The target was small ribosomal subunit protein uS8c, with this sequence: MRDSISNLFTSIRNASLVRCQTVTVPKIKINQKIGKVLLRQGLLNKIENSSEKNCLIFTLKYKKDQPLITQIHPLSRPGCRVYVPSHQIPEFCGKLGIILISTSRGILTDREARKLSIGGELLGFVS

The starting binder was a nanobody with this sequence: QLQLVESGGGLVQAGGSLRLSCTASGSTSNIGWFRQGPGKEREFVASITGSGGYEYYVDSVKGRFTISRDNAKNTLYLQMNSLKSEDTAVYYCAALSVEDDIVRTHWGKGTRVTVSS

Residues are numbered sequentially along each chain, without an antibody numbering scheme. The site centred on a hydrophobic patch formed by the target's Phe92, Cys93, Leu96, Ile99 and Phe125. It also took in polar strand residues, Thr70, Gln71 and Ser127, and two target loops, one bearing Lys63 and Gln66, the other Leu75 and Arg77. All structures and binding effects described here came from computation rather than measurement.

The first candidate changed the binder's glycine 50 to tryptophan. The glycine only grazed target Thr70. The candidate ranked worse than the starting design and was dropped. It could not be placed reliably on the target, so no contacts were available to explain the result.

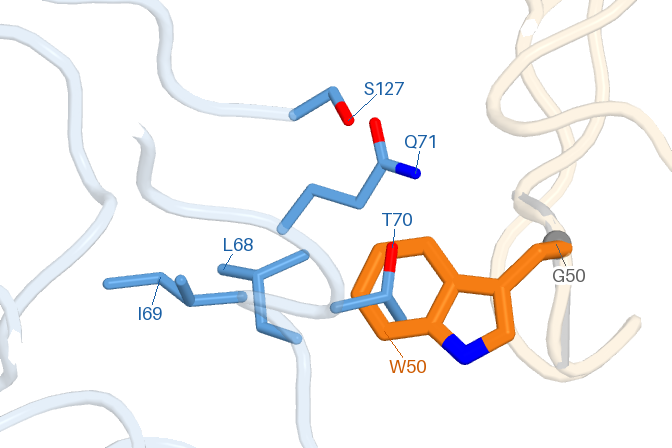
Glycine 50 (gray) to tryptophan (orange), overlaid on the earlier pose, with target residues including Thr70, Gln71 and Ser127 in blue. The close-ups each come from a single predicted structure, whose polar contacts are dashed; the text goes by what most predictions agree on, which may be fewer bonds.

The next swap was glycine 53 to valine. The glycine's backbone made a hydrogen bond to target Lys63. The modelled interaction got stronger, and this became the best design so far. Val53 rested against target Lys63, Lys64 and Gln66, and binder Tyr54 gained hydrogen bonds to that loop's backbone. A closer fit to the loop probably outweighed the loss of binder Ser29's hydrogen bonds.

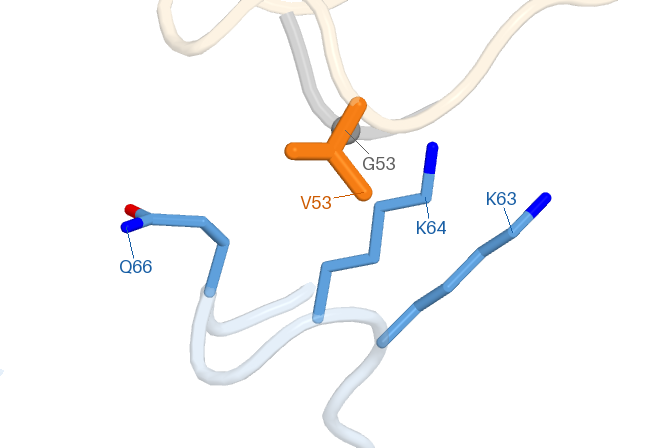
Glycine 53 to valine, beside target Lys63, Lys64 and Gln66.

With Val53 in place, a candidate combined asparagine 30 to aspartate, valine 98 to threonine and aspartate 100 to glycine. Asn30 touched target Leu96 and hydrogen-bonded to its backbone, Val98 lay against target Phe125, and Asp100 brushed target Arg77. This combination ranked far worse, and no dependable complex emerged. Adding charge and polarity beside the hydrophobic patch may have been costly, but the swaps were not separated.

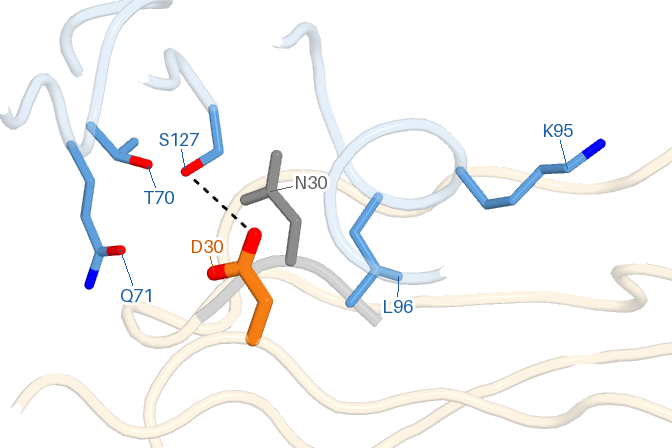
Asparagine 30 to aspartate, near target Lys95, Leu96 and Ser127.

Glycine 50 to tryptophan was then tried in the Val53 design, where the glycine had no lasting contact with the target. Predicted binding was essentially unchanged, and glycine stayed. The tryptophan found no steady partner either, so its large ring apparently added nothing to the interface.

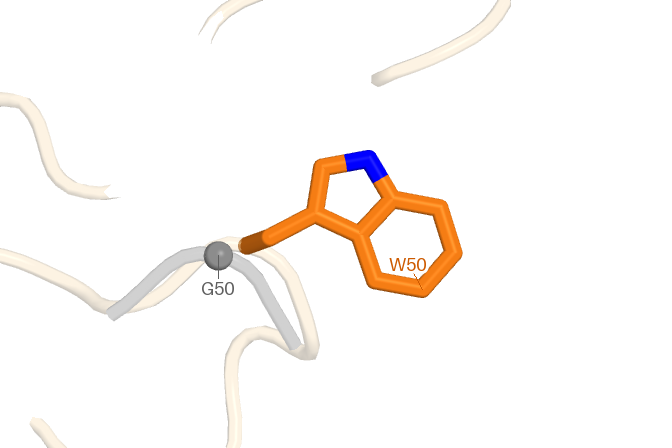
Glycine 50 to tryptophan, with no target residue near enough to draw.

Another candidate changed isoleucine 31 to methionine, at a position in only marginal contact with target Leu96. The swap was predicted to diminish binding, and the binder's placement became uncertain. With so little direct contact at stake, the branched isoleucine may have served mainly to support the binder's own structure.

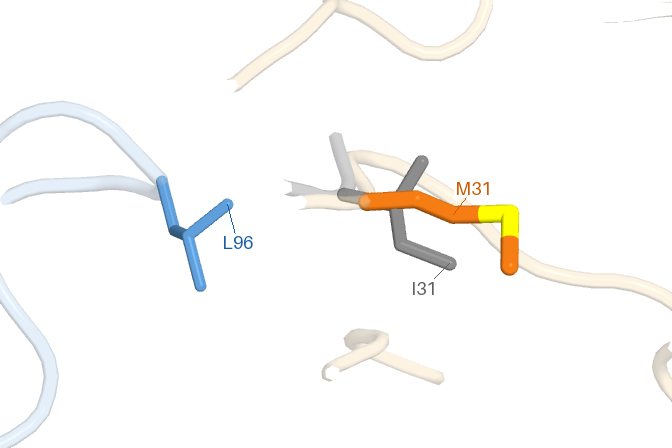
Isoleucine 31 to methionine, near target Leu96.

The neighbouring swap, glycine 32 to tyrosine, also replaced a residue that scarcely reached target Leu96. This candidate was expected to be a much weaker binder than the best design so far. It yielded no trustworthy bound arrangement, possibly because there was no room for an aromatic ring.

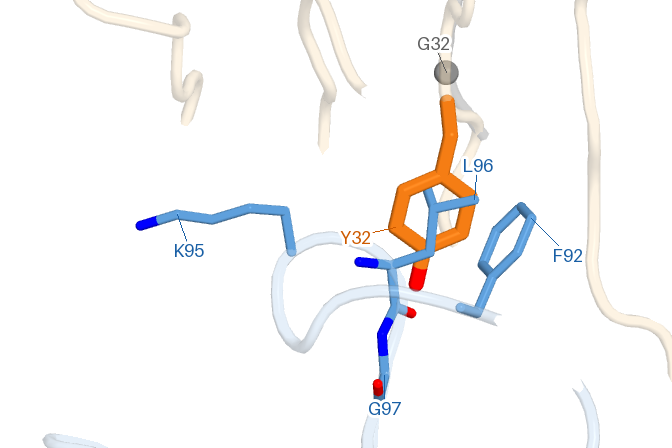
Glycine 32 to tyrosine, overlaid on the earlier pose, with target Phe92, Lys95, Leu96 and Gly97.

Next came aspartate 101 to tyrosine. The aspartate touched target Leu75 and formed a salt bridge with target Arg77. The candidate ranked better, and the swap was carried forward alongside Val53. Tyr101 lay along the target loop, meeting Pro74, Leu75, Ser76 and Arg77. Exposed salt bridges often contribute little because water competes for both charges, so broad contact with a ring was plausibly worth more.

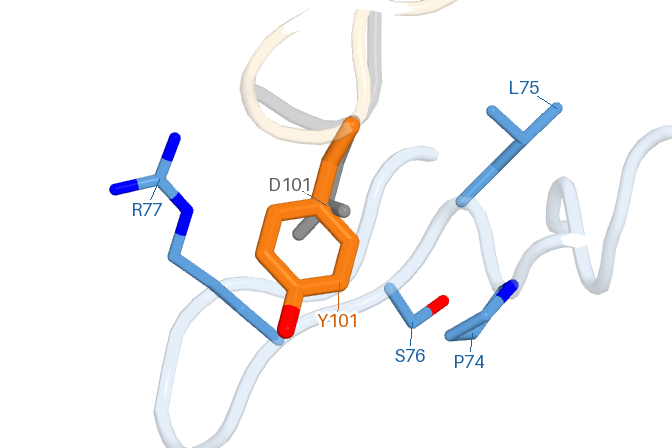
Aspartate 101 to tyrosine, beside target Pro74, Leu75, Ser76 and Arg77.

The binder's leucine 96 was then changed to methionine. It sat in the hydrophobic patch against target Cys93, Phe125 and the target's own Leu96. The ranking hardly moved, and leucine was retained. Methionine exchanged the contact with target Cys93 for one with Phe92, while binder Val98 gained target Leu75 and binder Val103 lost target Phe125. The flexible chain seemed simply to redistribute the packing.

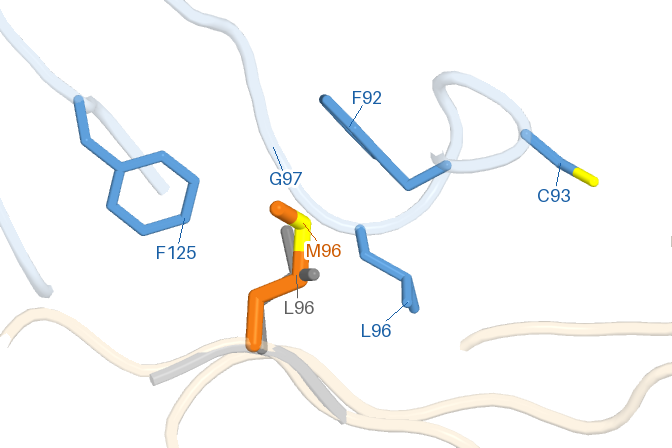
Binder leucine 96 to methionine, among target Phe92, Cys93, Leu96 and Phe125.

Valine 98 to isoleucine altered a residue resting on target His73 and Phe125. The modelled interaction stayed about as strong, so valine remained. Isoleucine met the same partners, suggesting that its extra carbon was tolerated but reached nothing new.

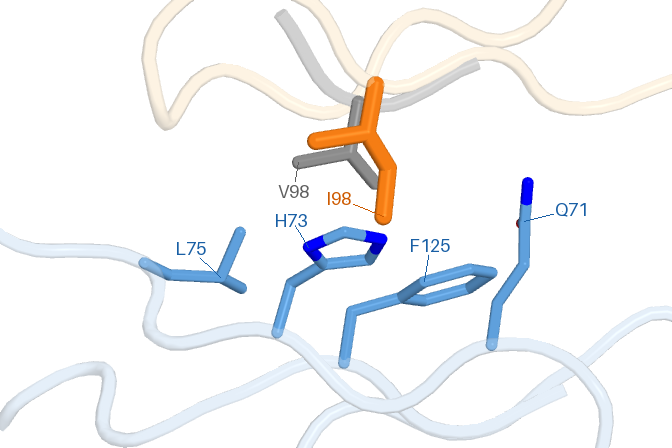
Valine 98 to isoleucine, with target Gln71, His73, Leu75 and Phe125.

Isoleucine 31 to methionine was tried in the design carrying Tyr101, where the isoleucine still just brushed target Leu96. The candidate ranked worse. Methionine made equally slight contact, so the interface offered no explanation.

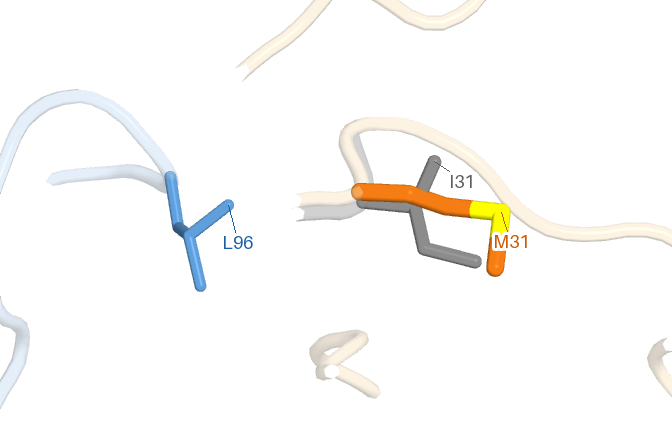
Isoleucine 31 to methionine, shown with target Leu96.

The following candidate combined tyrosine 54 to arginine, valine 103 to leucine and threonine 105 to serine. Tyr54 touched target Lys63 and Leu68 and hydrogen-bonded to the Lys63 backbone. Val103 lay on target Leu75 and Phe125, and Thr105 grazed target Glu91. Together the swaps were predicted to boost binding, and all three entered the best design so far.

Leu103 met target Ile99 and Phe125, Ser105 reached target Phe92, binder Val98 gained target Leu75, and binder Ser29 regained its hydrogen bond to target Ser127. Arg54 kept contact with target Leu68 but brought its positive charge near target Lys61 and Lys63. Better packing on the patch may have offset that repulsion, though no single swap could be credited.

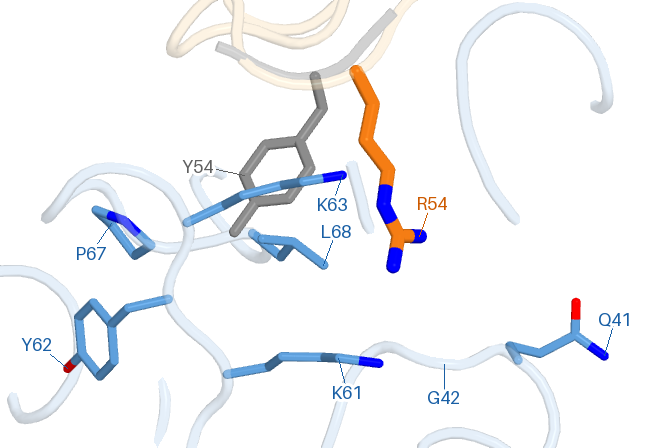
Tyrosine 54 to arginine, near target Lys61, Lys63 and Leu68.

On that design, serine 51 to methionine was joined by valine 53 to tyrosine and valine 98 to tyrosine. Ser51 touched target Gln66, Val53 touched target Lys63, Lys64 and Gln66, and Val98 touched target His73, Leu75 and Phe125. The modelled interaction got weaker. Met51 and Tyr53 largely lost hold of the loop, Tyr98 gave up target Phe125 while hydrogen-bonding to the backbone of target Pro74, and binder Ser29 lost its contacts. The larger side chains may collectively have shifted the binder.

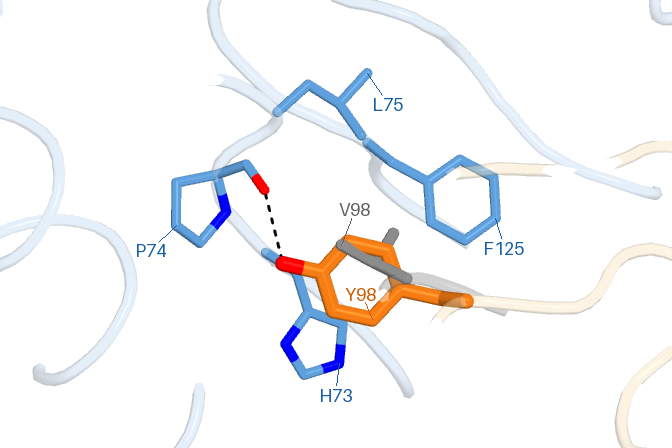
Valine 98 to tyrosine, with target His73, Pro74, Leu75 and Phe125.

Serine 29 to leucine replaced a residue that hydrogen-bonded to target Thr70 and Ser127 and lay against Gln71. The candidate ranked far worse. Leucine touched target Gln71, His73 and Phe125, but its side chain could not form hydrogen bonds. Binder Asn30 also lost target Ser127, and binder Val53 lost target Lys63. A small hydroxyl-bearing residue apparently suited these polar strand positions much better.

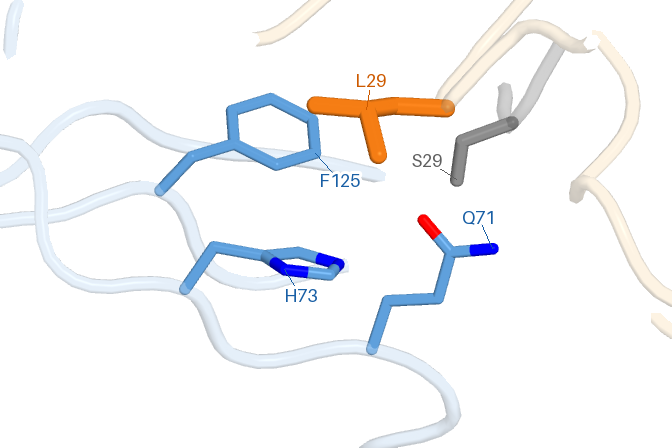
Serine 29 to leucine, with the earlier binder overlaid on the new pose, near target Gln71, His73 and Phe125.

A further candidate brought together serine 29 to leucine, isoleucine 31 to methionine and glycine 50 to tryptophan. Ser29 held its hydrogen bonds to target Thr70 and Ser127, while Ile31 and Gly50 only skimmed target Leu96 and Thr70, respectively. The result was expected to be a far weaker binder than the best design so far. Leu29 touched target Gln71 and Phe125, while Met31 and Trp50 remained peripheral. Binder Asn30 gained a hydrogen bond to target Ser127, but losing the serine, already costly alone, may have been enough to explain the drop.

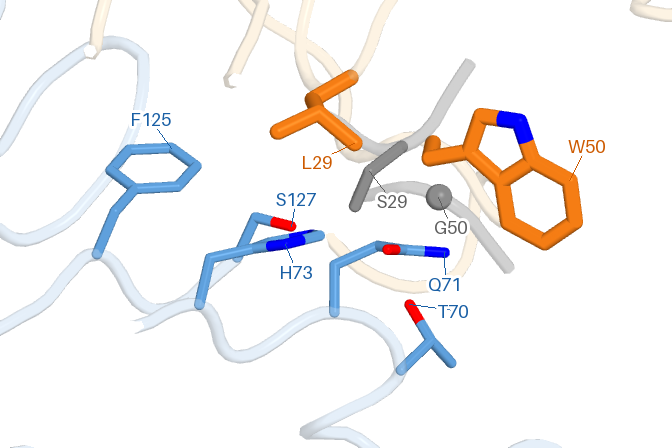
Serine 29 to leucine and glycine 50 to tryptophan, near target Thr70, Gln71, Phe125 and Ser127.

Isoleucine 31 to methionine was then made alone in the best design so far, where isoleucine remained at the fringe of target Leu96. It was predicted to diminish binding sharply. Methionine itself made little contact, but its neighbours rearranged. Binder Ser29 traded its hydrogen bond to target Thr70 for one to Gln71, and binder Asn30 slipped off target Ser127. This fitted the idea that Ile31 helped position the adjacent polar residues.

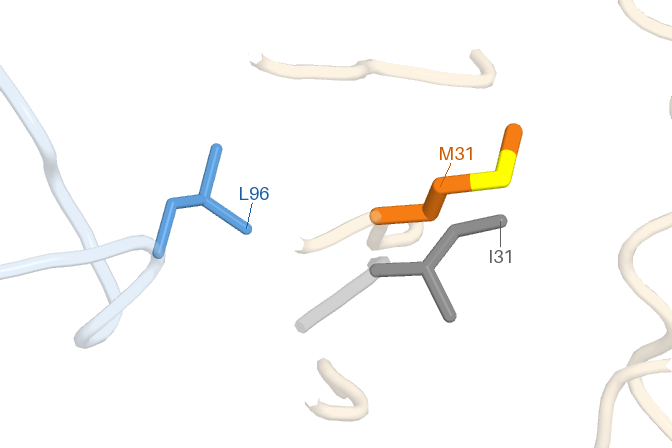
Isoleucine 31 to methionine, alongside target Leu96.

Serine 105 to methionine changed a residue lying against target Phe92. The candidate ranked worse, although methionine kept that contact and also reached target Cys93. The contacts did not account for this, though immobilising a long, flexible side chain can carry a cost.

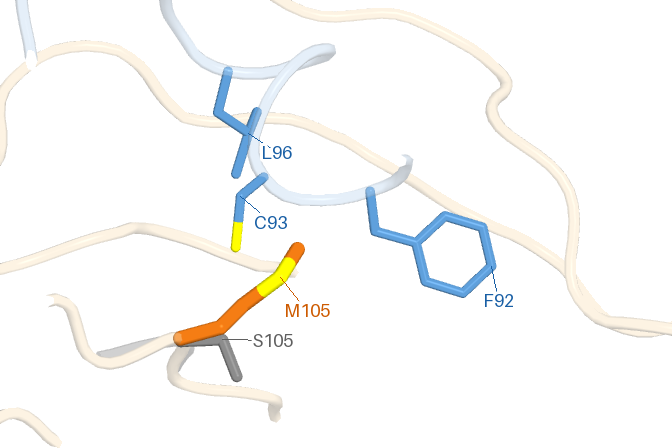
Serine 105 to methionine, with target Phe92, Cys93 and Leu96.

Another combination comprised isoleucine 31 to arginine, serine 47 to glycine and isoleucine 102 to valine. Ser47 hydrogen-bonded to the backbone of target Lys95, while Ile31 and Ile102 lightly touched target Leu96 and Leu75, respectively. The modelled interaction got much weaker. The hydrogen bond disappeared, and none of the new residues made substantial contact. Both that loss and the change at position 31 were plausible causes.

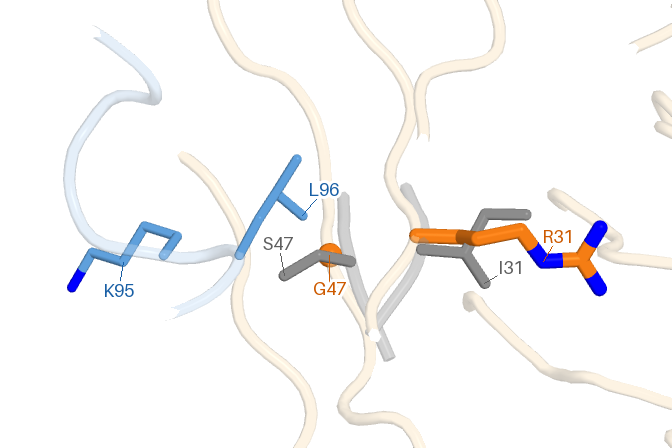
Serine 47 to glycine and isoleucine 31 to arginine, near target Lys95 and Leu96.

Binder leucine 96 to tryptophan altered a residue now surrounded by target Phe92, Cys93, Leu96 and Phe125. This candidate ranked far worse and could not be positioned with confidence. Since methionine had been tolerated, the likely difficulty was the size and rigidity of the tryptophan ring.

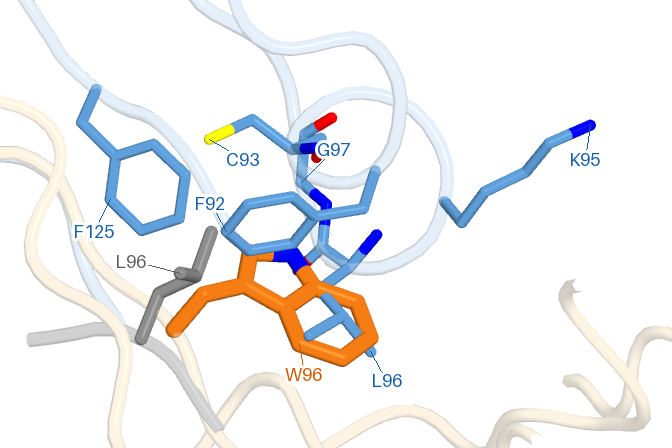
Binder leucine 96 to tryptophan, overlaid on the earlier pose, among target Phe92, Cys93, Leu96 and Phe125.

The best design overall therefore carried Val53, Arg54, Tyr101, Leu103 and Ser105. It ranked far better than the starting nanobody, and its interface was predicted with moderate confidence.

Its sequence was: QLQLVESGGGLVQAGGSLRLSCTASGSTSNIGWFRQGPGKEREFVASITGSGVREYYVDSVKGRFTISRDNAKNTLYLQMNSLKSEDTAVYYCAALSVEDYILRSHWGKGTRVTVSS

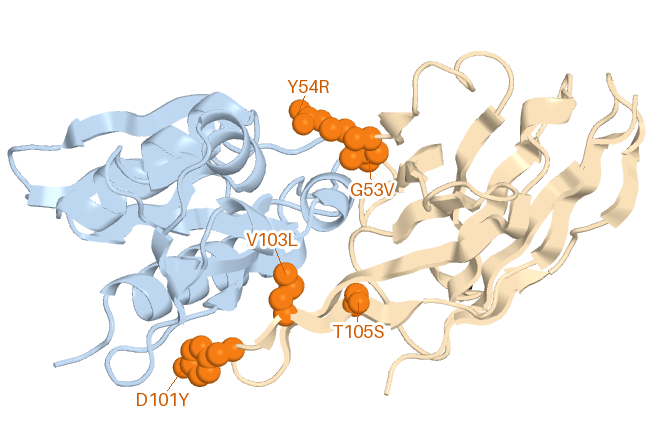
The final complex, with the target pale blue, the binder pale orange and side chains that differ from the start as orange spheres.

The predictions favored a binder that covered the target's hydrophobic patch with medium-sized nonpolar side chains at binder positions 96, 98 and 103, accompanied by the unvaried aromatics Phe34 and Trp107. Around this core they favored small hydrogen-bonding residues, most clearly binder Ser29 facing target Thr70 and Ser127. Binder Asn30 and Ser47 probably served similarly against the target backbone, though they were changed only in combinations. At the target's loops, the preferred partners were a compact valine at binder position 53 and a broad tyrosine ring at 101. Arg54, Leu103 and Ser105 were supported only as a set.

The predictions argued against leucine at binder position 29, replacing Ile31, large rings at 32 or 96, and methionine at 105, while tryptophan at 50 was neutral at best. Added bulk was favored mainly where it could lie along a target loop and leave the hydrophobic core in place.